Nanobody mutations against a bacterial deaminase domain

A lysine stands out on the helical face of this site, with acidic residues to one side, a leucine and small alanines to the other, and a strand alongside. It belongs to a CMP/dCMP-type deaminase domain-containing protein from the Terrabacteria group.

Target sequence: MIKKKYSHRTIQDEKIQKLYLAAKAVAVPQVISEQMCSGGVGAAVCSKQGRIFTGVCVDTDCSLGMCAERNALSTMITAGEFDVDMVIAVNKNGKVLPPCGACREFMGQFSHANDIQVVVDNDGTVVHLRDLMPFPY

Starting nanobody: QVQLQESGGGLVQAGGSLRLSCVASGRSLSKFFNVWFRQAPGKERKFVAAISGTTIDYAESVKGRFTISRDNAKNTVHLQMNSLKPEDTAVYYCHSFKPMDDFDYWGKGTQVTVSS

Predicted complex (target, then binder):
Amino acid sequence: MIKKKYSHRTIQDEKIQKLYLAAKAVAVPQVISEQMCSGGVGAAVCSKQGRIFTGVCVDTDCSLGMCAERNALSTMITAGEFDVDMVIAVNKNGKVLPPCGACREFMGQFSHANDIQVVVDNDGTVVHLRDLMPFPY
Amino acid sequence: QVQLQESGGGLVQAGGSLRLSCVASGRSLSKFFNVWFRQAPGKERKFVAAISGTTIDYAESVKGRFTISRDNAKNTVHLQMNSLKPEDTAVYYCHSFKPMDDFDYWGKGTQVTVSS
Repeated sequence: MIKKKYSHRTIQDEKIQKLYLAAKAVAVPQVISEQMCSGGVGAAVCSKQGRIFTGVCVDTDCSLGMCAERNALSTMITAGEFDVDMVIAVNKNGKVLPPCGACREFMGQFSHANDIQVVVDNDGTVVHLRDLMPFPY
Repeated sequence: QVQLQESGGGLVQAGGSLRLSCVASGRSLSKFFNVWFRQAPGKERKFVAAISGTTIDYAESVKGRFTISRDNAKNTVHLQMNSLKPEDTAVYYCHSFKPMDDFDYWGKGTQVTVSS
């Protein structure tokens, strides 16, 4: 029922597949210290200009972690790109994960945020951010 | 500065094999995602296989029949295609890209035709 409201695309779609491959490639778990690890989730974002950026999650004691999506989006911002087209996150096992609430809010702060495309499963289901966060801050 | 050139296409009987090659000039392929896509007439371009570092991915429709590999010394990516079916008929494109860089390169394509 819910999937009938959203664009159904396959993981084999060229743009989605390139983002999936990029995100999966960085989803490599690393132990950084006794208090810090990274890479349980990798993310890829595509800007409106067609450039792809990646990021990894960072998990810490004291809840100082960073989601993979926010890391990738921050990398995009650092490169001087500010218009998000599509976002995907993938865990170390190749499973596509929908974004957490913090990542939805972070995406919501961009210009034209409602039109940001988010891949939410391995079937290639694409939703817009407006459907994930209908009452933004 | 990067140019990709595919070769190895042609006409083959169903059940046969072909080996595609993609040779790069200008830059080493080892730092890039190297991807094969294919496009049947009137259809959208579809993913076939990818290699990046030691990570390899295949489209479900080709798993067990196709093998992607890379020869870094010759700067070449290969696609070994076994047990070919008529539905594998398409133009096969070599594609290379790297996130966080502006490099996004396509070859011109090579025709594969599988007859029954």

All structures and outcomes here were computed, not measured. Numbering runs sequentially along each chain, without an antibody scheme. The lysine is the target's K18. Every mutation was in the nanobody, and each mutant was compared with the parent, the best design up to then.

The first mutant combined A to Y at position 59, H to W at 95 and M to T at 100. A59 had grazed the target's Q12, H95 had hydrogen-bonded to K18, and M100 had paired backbones with I52 while touching F53 and T75. It ranked worse. The nanobody shifted and both hydrogen bonds disappeared, a plausible cause. W95 lay against Q17 and K18, T100 only brushed the strand, and Y59 found no steady partner.

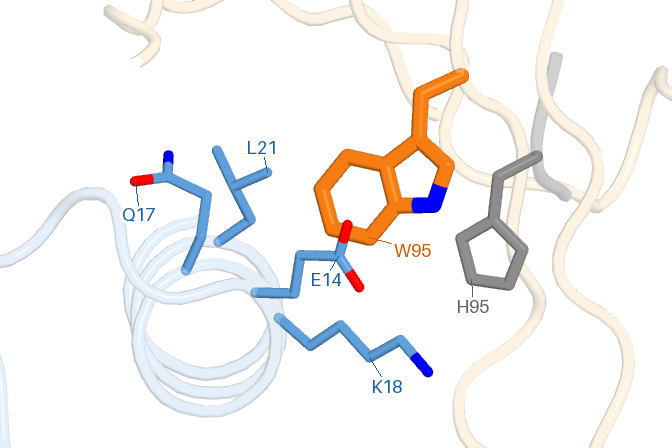
H to W at position 95 near target E14, Q17, K18 and L21, with the old side chain gray, the new orange and the target blue. These views use one predicted model apiece and draw its polar contacts as dashes; the text counts only contacts that most of the models share.

Next came D to F at position 57, M to G at 100 and D to P at 102. Besides M100's strand contacts, this involved D57, which touched the target's L21 and salt-bridged K24, and D102, which grazed R51. The mutant came out ahead in the prediction and became the parent. F57 rested on L21 and K24, G100 kept the backbone bond, and P102 settled against R51. Nonpolar contact or a stiffer CDR3 may have outweighed the lost salt bridge, though no mutation was isolated.

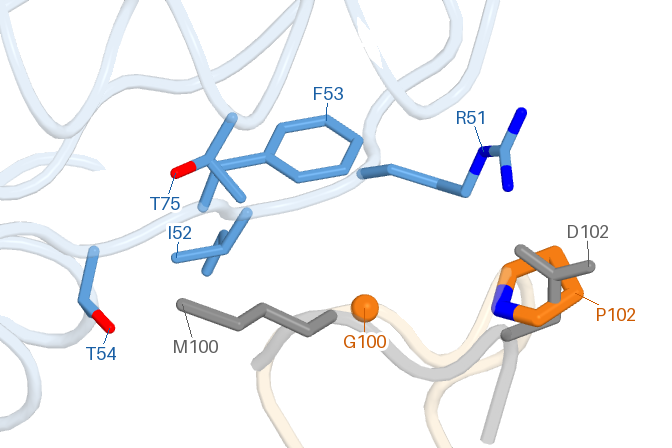
M to G at position 100 and D to P at 102, beside target R51 through T54 and T75.

S to R at position 30 and T to K at 55 replaced residues with no steady target contact. The pair underperformed in silico. R30 stayed free and K55 reached the target's A25, contacts that do not explain the loss.

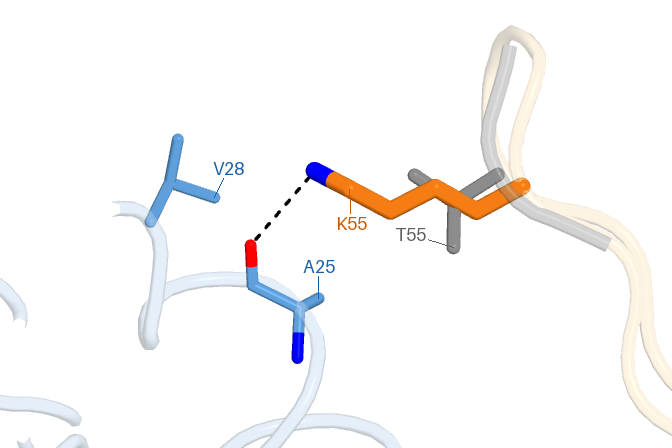
T to K at position 55, near target A25 and V28.

Another mutant took F to G at position 33, G to D at 100 and P to A at 102. F33 had covered the target's L21, A22 and A25, while the others held I52 and R51. The predicted loss was large, and the nanobody could not be placed reliably. Removing a ring from that hydrophobic patch may have hurt, but the strand contacts were mutated too.

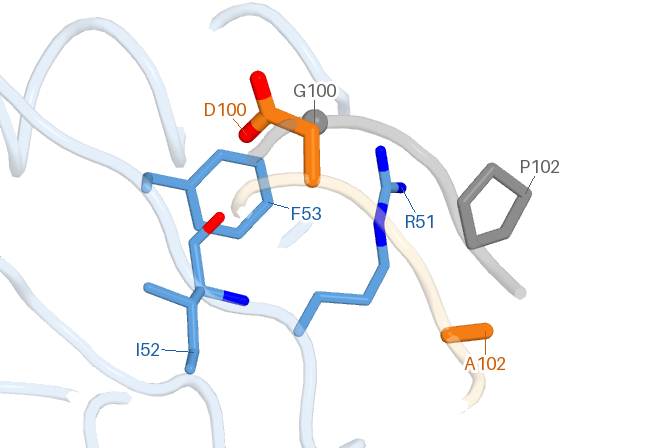
G to D at position 100 and P to A at 102, by target R51, I52 and F53.

F to Y at position 33 and F to L at 57 altered the rings flanking the target's L21, alongside G to D at 100, opposite I52. This mutant ranked far worse, with no dependable binding geometry. A hydroxyl may suit the nonpolar patch poorly, though D100, shared with the previous mutant, was equally suspect.

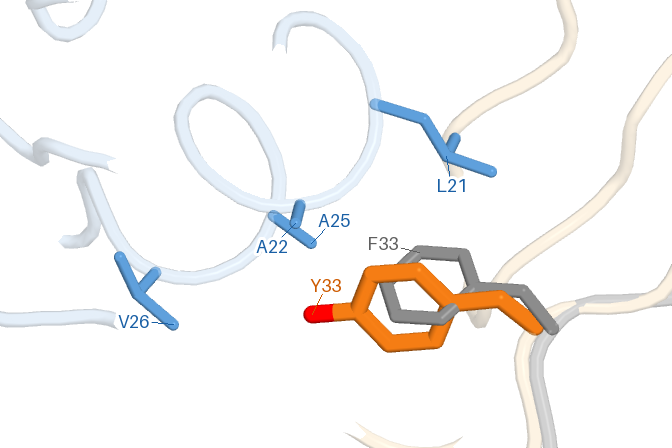
F to Y at position 33, facing target L21, A22, A25 and V26.

Within CDR3, P to W at position 99, P to L at 102 and D to E at 104 came together. The prolines had touched the target's I52, T54 and R51, and D104 had salt-bridged K18. The mutant fell far behind in the prediction, its placement uncertain. Tryptophan may have crowded the strand, or the loop may have lost its shape without both prolines.

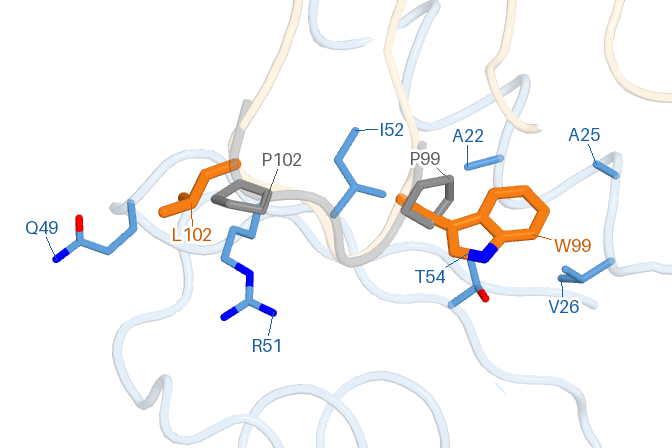
P to W at position 99 and P to L at 102, with target residues including R51, I52 and T54.

H to Y at position 95 changed a neighbor of the target's K18, and D to K at 101 changed a residue skimming R51. The result was predicted to bind far worse, and no trustworthy complex emerged. Tyrosine may have been too bulky, or the new lysine repelled by the arginine.

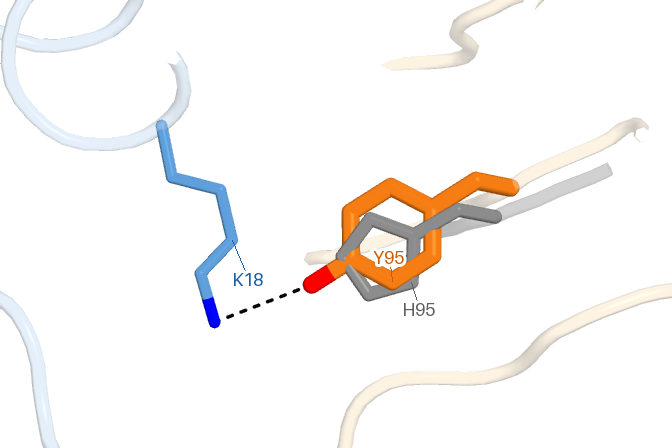
H to Y at position 95, beside target K18.

P to I at position 99, which touched the target's I52 and T54, was paired with G to M at 100, the backbone partner of I52. The ranking hardly moved. I99 kept proline's contacts, and M100 retained the bond and regained F53 and T75. That suggested the backbone mattered more at 100 than the extra side-chain contact.

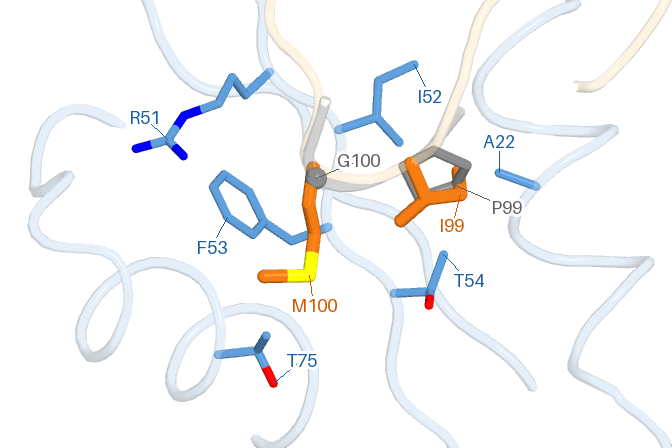
P to I at position 99 and G to M at 100, with target residues including I52, F53, T54 and T75.

K to N at position 31, which had no steady contact, accompanied P to L at 99, again over the target's I52 and T54. This gave a predicted gain and a new parent. L99 touched the same partners, N31 stayed clear, and the nanobody's F57 now also reached A25. Leucine may have fitted the hydrophobic surface better, although an indirect effect of N31 remained possible.

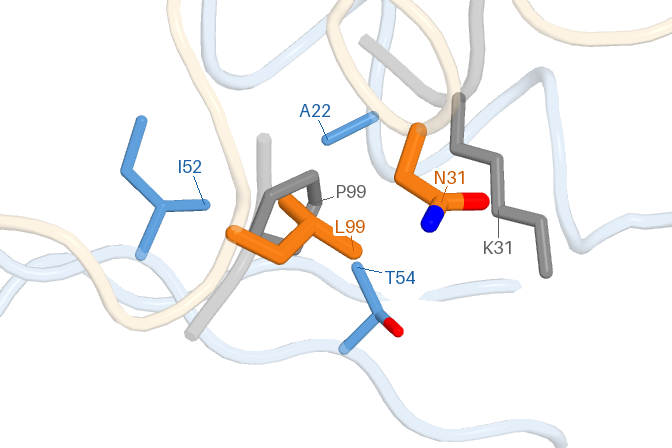
P to L at position 99 and K to N at 31, with target A22, I52 and T54.

T to E at position 54 and K to L at 98 involved nanobody residues lacking steady target contacts. The prediction was essentially unchanged. Neither replacement found a partner, which probably explained the tolerance.

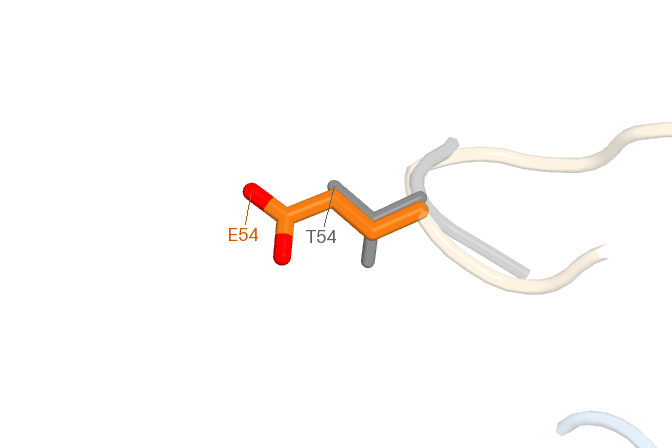
T to E at position 54, with no target residue close enough to draw.

A to E at position 50, D to E at 101 and D to G at 104 followed. A50 had touched the target's L21, D101 had brushed G50 and R51, and D104 had paired with K18. The mutant underperformed badly in silico. E101 behaved much as before, but E50 put a charge against leucine, G104 gave up the salt bridge, and F57 lost A25. The misplaced charge and the broken bridge were both likely costs.

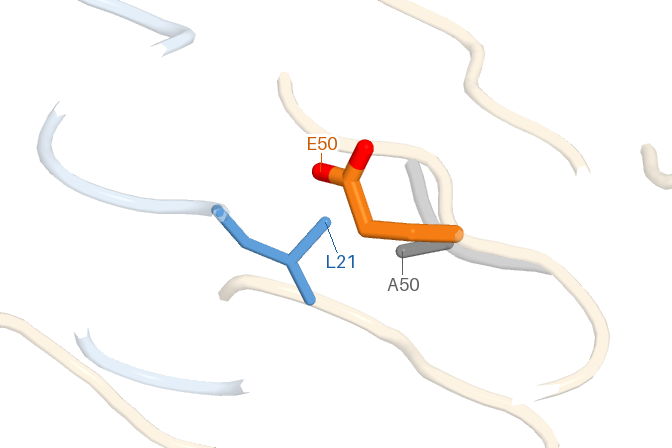
A to E at position 50, against target L21.

S to R at position 30 and T to K at 55 returned with S to Y at 52, all at sites without steady contact. The mutant ranked level with the parent. Y52 reached the target's A25, K55 skimmed A25 and V28, and R30 stayed free. Framework F37 picked up Q17, but these contacts apparently added little.

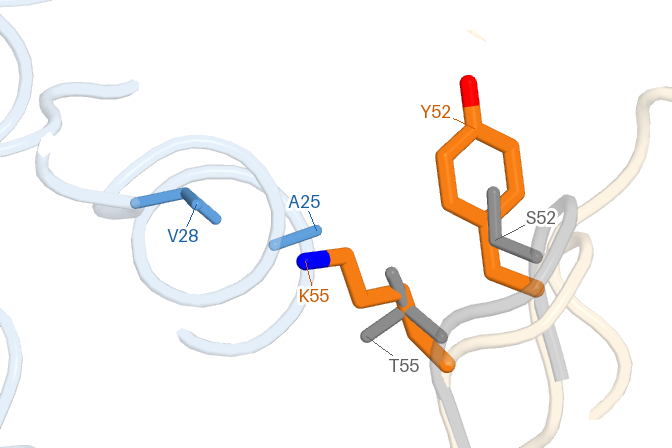
S to Y at position 52 and T to K at 55, near target A25 and V28.

S to Y at position 52 and T to K at 55 were then tried by themselves, again replacing unengaged residues. They came out about even in the prediction. Both lay against the target's A25, and the similar result implied that R30 had mattered little on this parent.

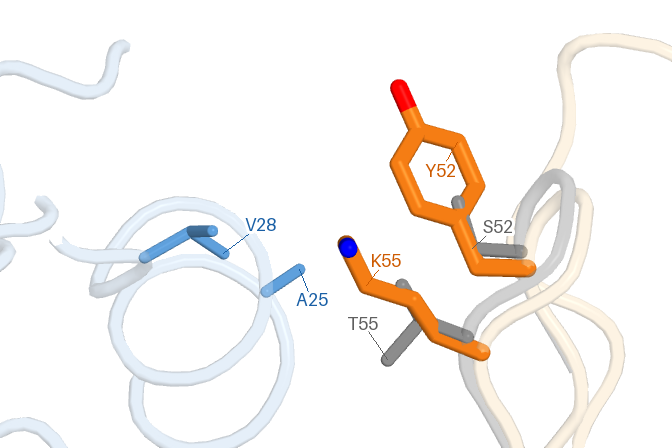
S to Y at position 52 and T to K at 55, beside target A25 and V28.

V to I at position 35, which grazed the target's L21, was combined with F to E at 97, whose ring bridged K18 and I52. A large predicted loss followed, with no reliable placement. Despite the nearby lysine, glutamate probably could not replace a ring spanning helix and strand, though I35 may have contributed.

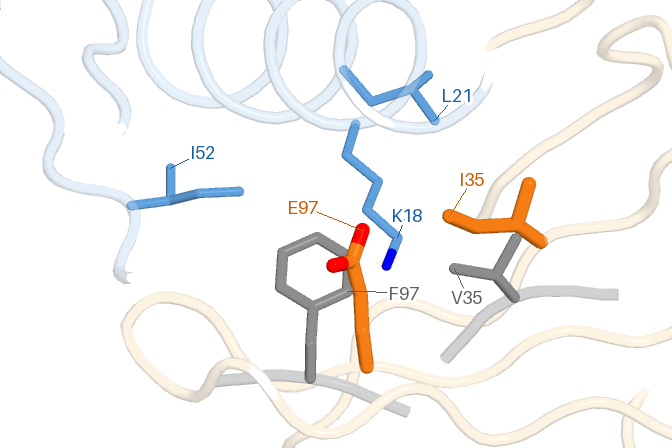
V to I at position 35 and F to E at 97, with target K18, L21 and I52.

F to I at position 57, P to A at 102 and D to W at 104 changed the partners of the target's L21, K24 and A25, of R51, and of K18, respectively. The mutant ranked far worse. I57 lost A25, which T55 now touched, A102 only skimmed Q49 through R51, and W104 met K18 without a salt bridge. Thinner packing and the missing charge pair probably both counted.

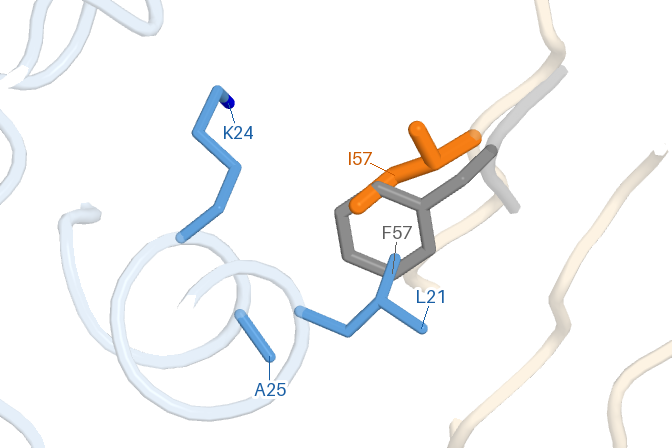
F to I at position 57, against target L21, K24 and A25.

The best design carried K to N at position 31, D to F at 57, P to L at 99, M to G at 100 and D to P at 102. It ranked far better than the start, with moderate confidence in its predicted interface.

Final nanobody: QVQLQESGGGLVQAGGSLRLSCVASGRSLSNFFNVWFRQAPGKERKFVAAISGTTIFYAESVKGRFTISRDNAKNTVHLQMNSLKPEDTAVYYCHSFKLGDPFDYWGKGTQVTVSS

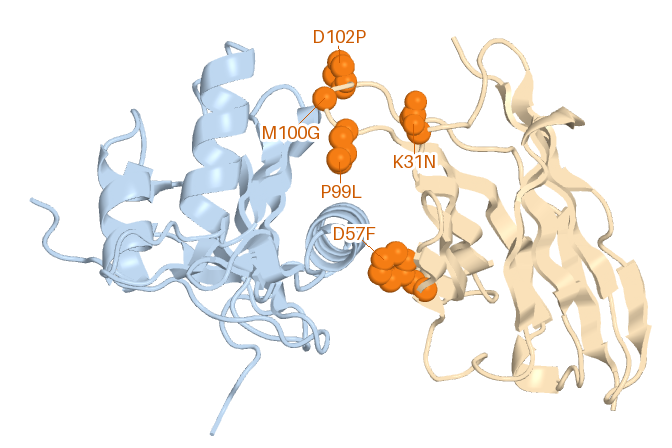
The final complex, target pale blue and nanobody pale orange, with side chains that differ from the start as orange spheres.

The predictions favored nonpolar cover for the target's L21, A22 and A25, supplied by the nanobody's F33, A50 and F57. Around the target's K18 they favored aspartate at 104, histidine at 95 and a phenylalanine at 97 that also reached I52. Along the strand they favored leucine at 99, a backbone bond from 100 to I52, and proline at 102 against R51. Framework F37, R45 and W106 met the target's E14 but were never varied.

Since mutations always came in groups, the cautions are inferences. The predictions argued against charges at nanobody positions 50, 97 and 100, larger rings at 95, tryptophan at 99, lysine at 101, and replacing F33 or D104. Extra contacts from 52 and 55 at the rim brought no predicted benefit.